Nanobody variants against Ruminococcus acylphosphatase

Target, Ruminococcus acylphosphatase: MLTKRKKVRKYIRFYGQVQAVGFRWRTMQAAQLYGATGWVRNEYDDSVSMEIQGTERQIDDVIAALDRGSYIVIERMEVKQLEPVEDENGFRVKYH

Starting nanobody, numbered sequentially along the chain: DVQLVESGGGSVQAGGSLRLSCAASGRLDDSYNLAWFRQAPGKEREFVVAIVRKIGAKSYADSVKGRFTISVDNAKDTVYLQMNSLKPEDTAVYYCAAGRSVSFEPESFDYWGLGTQVTVSS

A model of the two together, with the target as the first chain:
């Protein structure tokens, strides 16, 4: 109860060496570990997009955990705030 | 406490370049993201660029993509902003900021510098 505050939702787009290097699976593992919900998806421009919901700390912990892969290189990210959604469970990899 | 000191501001003609520096006190651990904001006269302070230090990822406002580059010298706790192809619309006071969130809104940053003026004439 001490750490649960307002949940926020963010759209984040990652650019760099982020496709075909295990990035989406790494992101899903981190989100599940820290209790964030949402989804992650490859985009046609070789970027990876994500919507992630949780407390600010949960989201920050997920982002900090992404610096773990030998072949993952996150060069750039874009972040937008979104409205939270109700009753979202889990974090999944999405496909087009 | 953390102190941020900007330098490198000045006047330049459109198309020119400037390099800003922001020296932080040596007590910023890498959980602090570093960012540049700017404020033109009569306008709200707006996000320019940030680096998420834990992962090295950089975020640029659309208005500066391809023209501005952020870099960090972790040994000196200094962040740099290379500004190329400057336009009159880039005229503003530029502020260095530090905060832990990836919400790149001004209220998400804990520490602010006093700013350095950049003036771009046409």

All structures and binding effects described here were predicted by computation rather than measured.

1. The nanobody substitutions p.Val52Trp + p.Lys54Met + p.Lys58Glu, all in CDR2, gave a large predicted loss against the starting design. Originally, Val52 touched target Met77, Lys54 touched target Ala64, and the residue 58 backbone hydrogen-bonded to target Glu75 and Met77. The variant could not be placed reliably. Crowding by tryptophan or repulsion from Glu75 may have contributed.

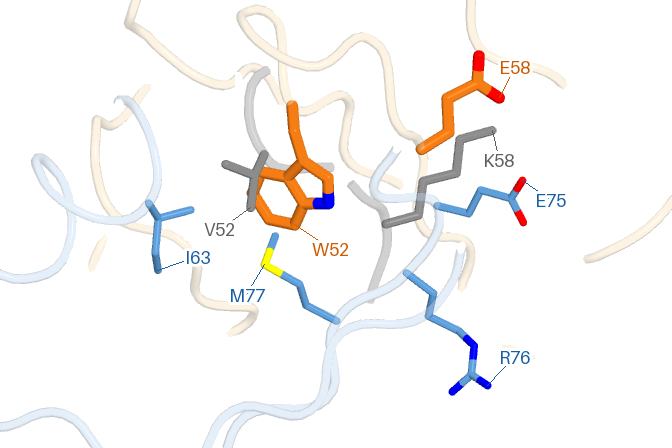
p.Lys58Glu and p.Val52Trp with target Ile63, Glu75, Arg76 and Met77 (old side chains gray, new ones orange, target blue). Each close-up shows one of several predicted models, with close polar atoms joined by dashes; a bond that most other predictions lack is treated as absent in the text.

2. With p.Ile55Leu + p.Ser101Ala + p.Phe104Trp came a predicted gain and a new running best. Leu55 kept isoleucine's contacts with target Ile63, Asp67 and Ile74 and added Leu66, while Trp104 took over packing against target Val79. In CDR3, residues 101 and 103 lost their hydrogen bonds, but Val102's backbone gained one to target Lys10. Better hydrophobic packing perhaps outweighed the lost bonds.

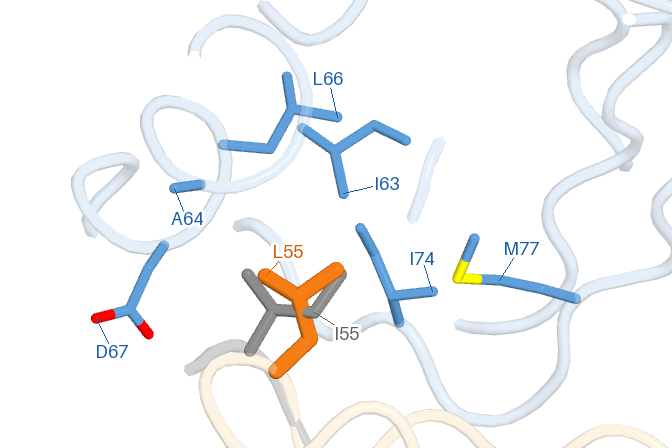
p.Ile55Leu with target Ile63, Leu66, Asp67 and Ile74.

3. A large predicted loss followed p.Lys58Thr + p.Arg100Lys + p.Val102Ile + p.Trp104Glu. No dependable binding geometry emerged. Arg100 had only grazed target Asp60, whereas Val102 and Trp104 had covered target Ile63 and Val79. Putting a charged glutamate against that nonpolar surface was a plausible cause.

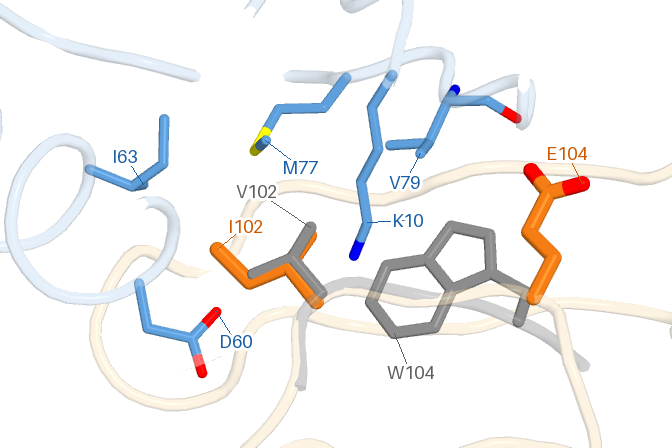
p.Val102Ile and p.Trp104Glu with target Lys10, Asp60, Ile63 and Val79.

4. The pair p.Lys58Thr + p.Ala101His produced a predicted gain and was carried forward. Thr58 preserved the backbone pairing with the target strand and added a hydrogen bond to Glu75's backbone. Where alanine had scarcely reached the target helix, His101 lay against Glu56 and Asp60 and hydrogen-bonded to Asp60. Either substitution could have helped, and threonine alone probably did not explain variant 3.

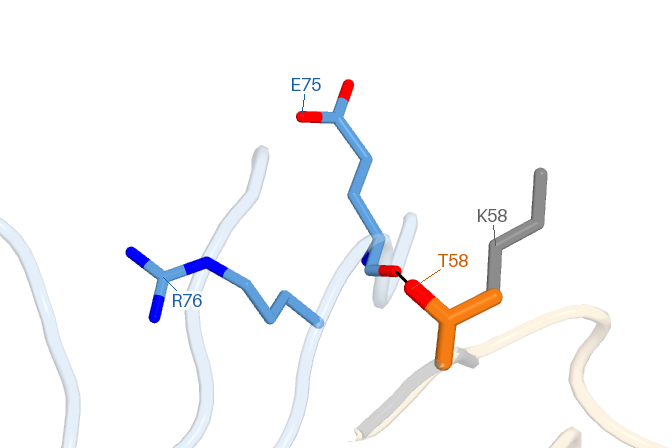
p.Lys58Thr with target Glu75 and Arg76.

5. Combining p.Leu55Met + p.Gly56His + p.Ser59Gly + p.Ser103Asn yielded a predicted gain, and this became the running best. Leu55 had by then touched only target Asp67 and Ile74; flexible Met55 also reached Ile63 and Met77. Asn103 kept serine's recently formed hydrogen bond to target Gln81, added one to Glu56 and packed against Lys10. His56 stayed peripheral, and Gly59 gave up a hydrogen bond to target Met77's backbone. The contacts pointed toward positions 55 and 103, though neither was isolated.

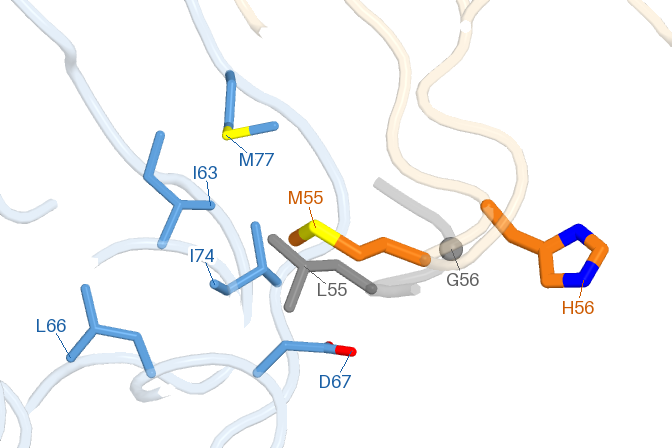
p.Leu55Met and p.Gly56His with target Ile63, Asp67, Ile74 and Met77.

6. For p.Asn103Lys + p.Trp104Leu + p.Glu105Gln, the result was a large predicted loss. The binding mode became uncertain. Lysine at 103 might have been repelled by target Lys10, and leucine offered target Val79 less surface than tryptophan. Glu105 had rested against target Gln81.

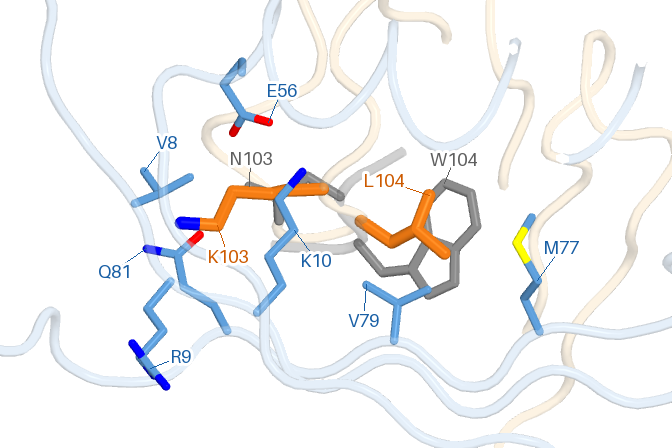
p.Asn103Lys and p.Trp104Leu, overlaid on the earlier pose, with target Lys10, Glu56, Val79 and Gln81.

7. Introducing p.Met55Ala + p.His101Asp caused a large predicted loss. No credible complex was obtained. Alanine was probably too short to span target Ile63, Ile74 and Met77 as methionine had, and aspartate brought negative charge to where histidine had met target Glu56 and Asp60.

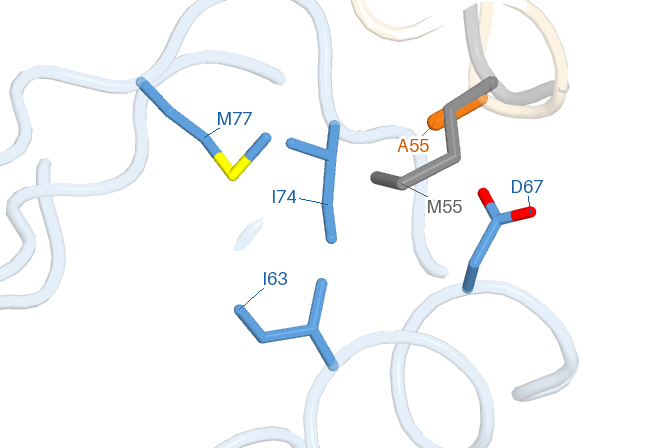
p.Met55Ala, overlaid on the earlier pose, with target Ile63, Asp67, Ile74 and Met77.

8. The CDR3 set p.Val102Leu + p.Asn103Ser + p.Glu105Val showed a large predicted loss. Leu102 additionally reached target Val79 but lost the backbone hydrogen bond to Asp60. Ser103 lacked asparagine's bonds to target Glu56 and Gln81, and Val105 only brushed Gln81. Extra nonpolar contact apparently did not compensate for the polar interactions.

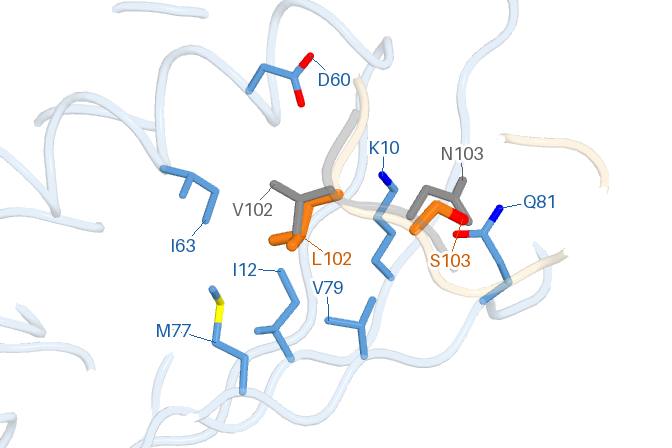
p.Val102Leu and p.Asn103Ser with target Lys10, Asp60, Ile63, Val79 and Gln81.

9. A large loss was predicted for p.Gly59Asp + p.Asn103Phe. The nanobody's position was left unresolved. Phenylalanine could not supply asparagine's side-chain hydrogen bonds to target Glu56 and Gln81, while aspartate added bulk and charge where glycine had skimmed target Met77. Either could have been responsible.

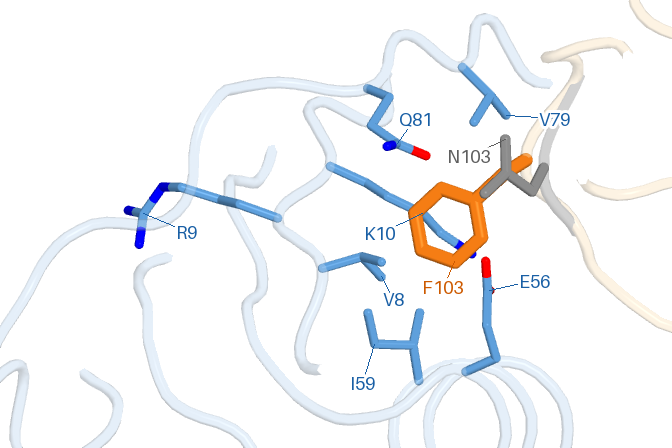
p.Asn103Phe, overlaid on the earlier pose, with target Lys10, Glu56, Val79 and Gln81.

10. Together, p.Met55Ile + p.Thr58Lys + p.His101Ser restored three starting residues, with a large predicted loss. Ile55 touched target Leu66 and Ile74 but no longer Ile63, Asp67 or Met77. Lys58 retained the backbone pairing, whereas Ser101 lacked histidine's bond to target Asp60. Val102 and Asn103 also lost interactions with target Lys10, suggesting that both loops had loosened.

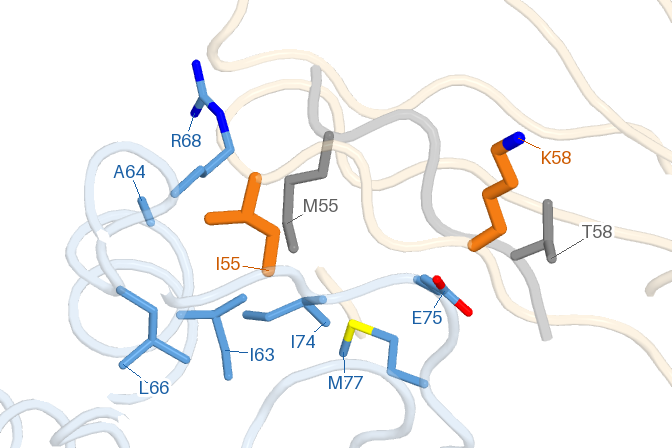
p.Met55Ile and p.Thr58Lys with target Ile63, Leu66, Ile74, Glu75 and Met77.

11. Next, p.Met55Phe + p.Val102Leu led to a large predicted loss. Phe55 exchanged target Met77 for Leu66. As in variant 8, Leu102 lacked the backbone bond to target Asp60, and Asn103 here lost its packing against target Lys10 and Glu56. The recurrence suggested that leucine shifted CDR3, although it was never tested alone.

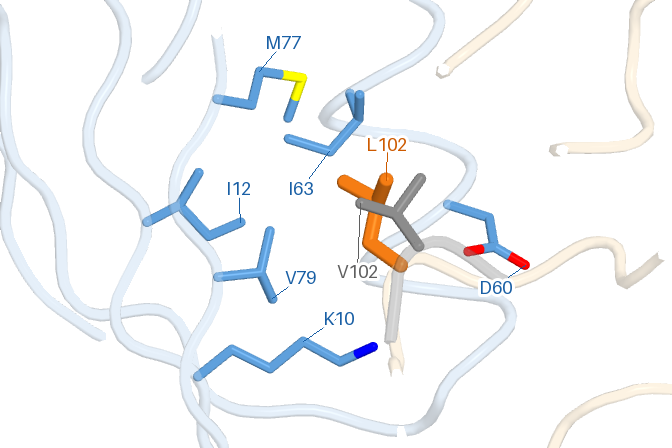
p.Val102Leu with target Lys10, Asp60, Ile63 and Met77.

12. With p.Ala57Val + p.Thr58Gln, predicted binding was essentially unchanged, and the running best stood. Val57 extended alanine's contact with target Ile74 to Arg76 and Met77. However, Gln58 kept its backbone bond to Met77 while losing that to Glu75, and Met55 slipped off Ile74. These effects may have cancelled.

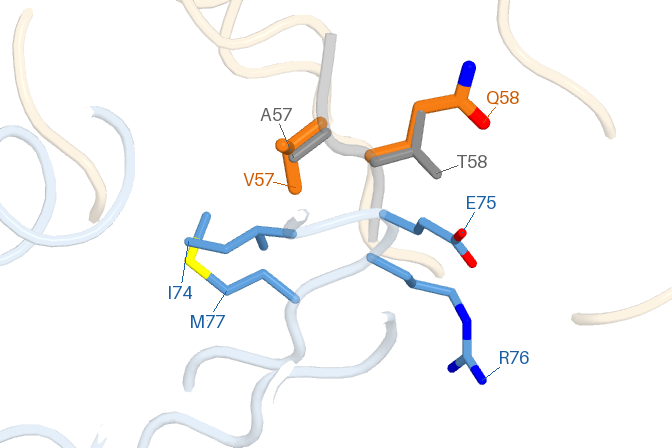
p.Ala57Val and p.Thr58Gln with target Ile74, Glu75, Arg76 and Met77.

13. The substitutions p.Ala57Phe + p.Trp104Ile brought a large predicted loss. No trustworthy arrangement was found. A phenyl ring may have been too big for alanine's place beside target Ile74, and isoleucine may have covered target Val79 less well than tryptophan.

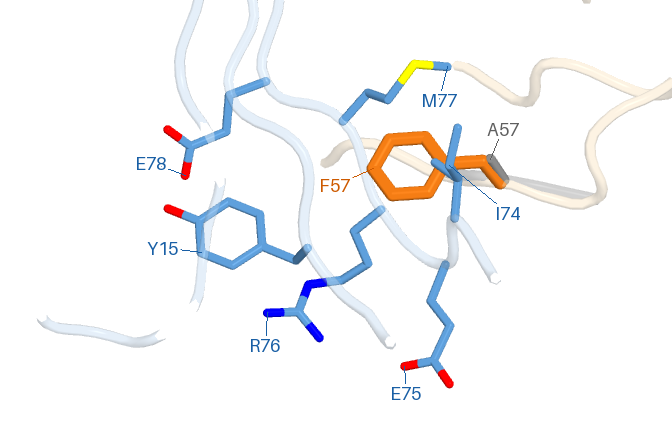
p.Ala57Phe, overlaid on the earlier pose, with target Ile74, Glu75, Arg76 and Met77.

14. Pairing p.Met55Ile + p.Trp104Tyr gave a large predicted loss. Tyr104 still met target Val79 and added a hydrogen bond to Met77's backbone. Yet Ile55 no longer reached target Ile63 or Met77, and Val52 and Val102 also left Met77. Thinner packing around that target methionine offered a likely explanation.

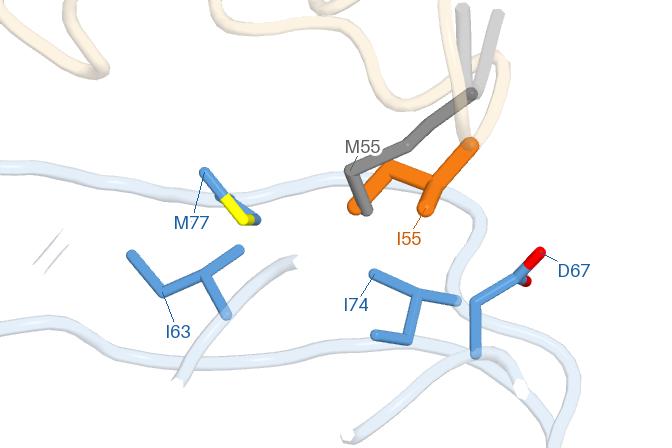
p.Met55Ile with target Ile63, Asp67, Ile74 and Met77.

15. A large predicted loss accompanied p.Thr58Met + p.His101Ser + p.Val102Gln + p.Asn103Gly. Without a reliable model, the cause remained unclear. The variant replaced the threonine paired with the target strand, removed side chains bonded to target Asp60, Glu56 and Gln81, and put a polar residue where valine had met Ile63 and Met77.

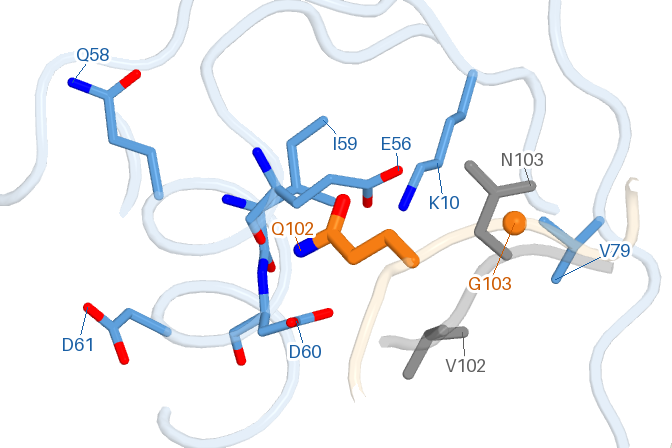
p.Val102Gln and p.Asn103Gly, overlaid on the earlier pose, with target Lys10, Glu56, Asp60 and Val79.

16. For p.Met55Phe + p.Thr58Leu + p.His101Ser + p.Trp104Gly, the predicted loss was large. The complex could not be modelled with confidence. Besides altering two CDR2 contact residues, the variant removed histidine's bond to target Asp60 and the entire side chain facing target Val79, plausibly weakening both loops.

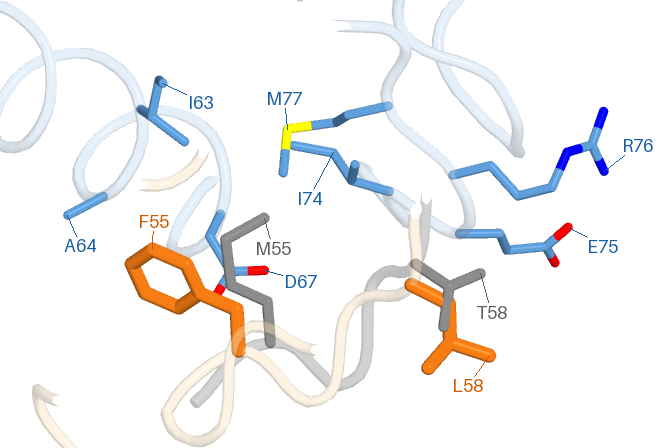
p.Met55Phe and p.Thr58Leu, overlaid on the earlier pose, with target Ile63, Ile74, Glu75 and Met77.

17. The combination p.Ala57Trp + p.Thr58His + p.Glu105Leu resulted in a large predicted loss. Its placement was uncertain. As with phenylalanine in variant 13, a large ring at 57 may have crowded target Ile74 and disturbed the adjacent backbone pairing. Replacing Thr58, or Glu105 beside target Gln81, could also have contributed.

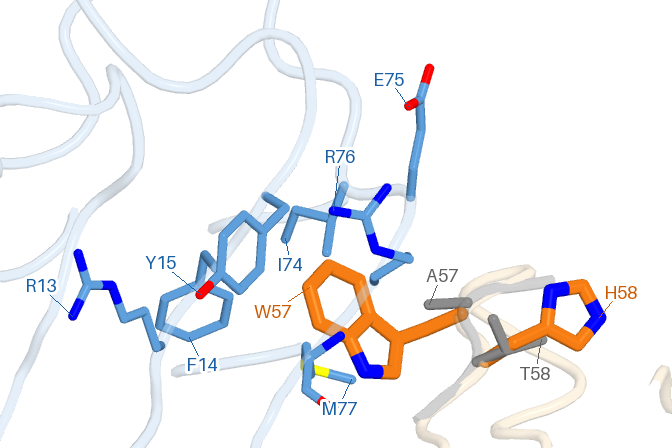
p.Ala57Trp and p.Thr58His, overlaid on the earlier pose, with target Ile74, Glu75, Arg76 and Met77.

Variant 5 was the overall best, a large predicted gain over the start, with moderate confidence in its modelled interface. It carried p.Ile55Met + p.Gly56His + p.Lys58Thr + p.Ser59Gly + p.Ser101His + p.Ser103Asn + p.Phe104Trp.

Final nanobody: DVQLVESGGGSVQAGGSLRLSCAASGRLDDSYNLAWFRQAPGKEREFVVAIVRKMHATGYADSVKGRFTISVDNAKDTVYLQMNSLKPEDTAVYYCAAGRHVNWEPESFDYWGLGTQVTVSS

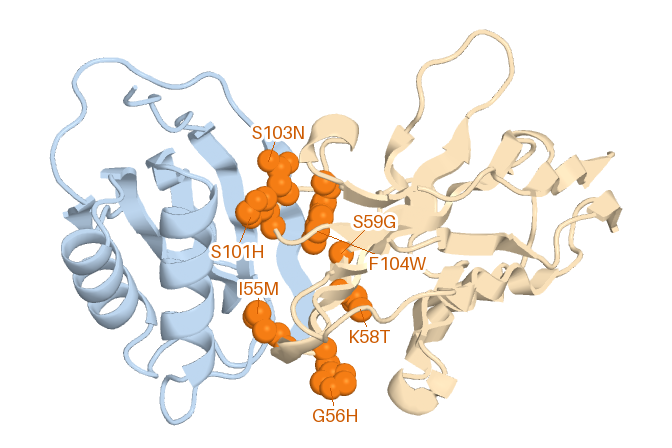
The final complex, with the target pale blue, the nanobody pale orange and side chains differing from the start as orange spheres.

The predictions favored a binder that covered the target's nonpolar Ile63, Ile74, Met77 and Val79 and hydrogen-bonded to the surrounding residues. In CDR2, that meant flexible methionine at 55, a small side chain at 57, and threonine at 58 with its backbone paired to target Glu75 and Met77. In CDR3, it meant histidine at 101 facing target Asp60, compact valine at 102 with its backbone bonded to target Lys10 and Asp60, asparagine at 103 bridging target Glu56 and Gln81, and tryptophan at 104 over target Val79. Framework Lys65 also kept a salt bridge with target Glu78.

The predictions disfavored variants with large rings at 52 or 57, acidic residues at 58 or 101, larger residues at 102, or nonaromatic residues at 104. Because substitutions always came in groups, these preferences remained inferences about individual positions.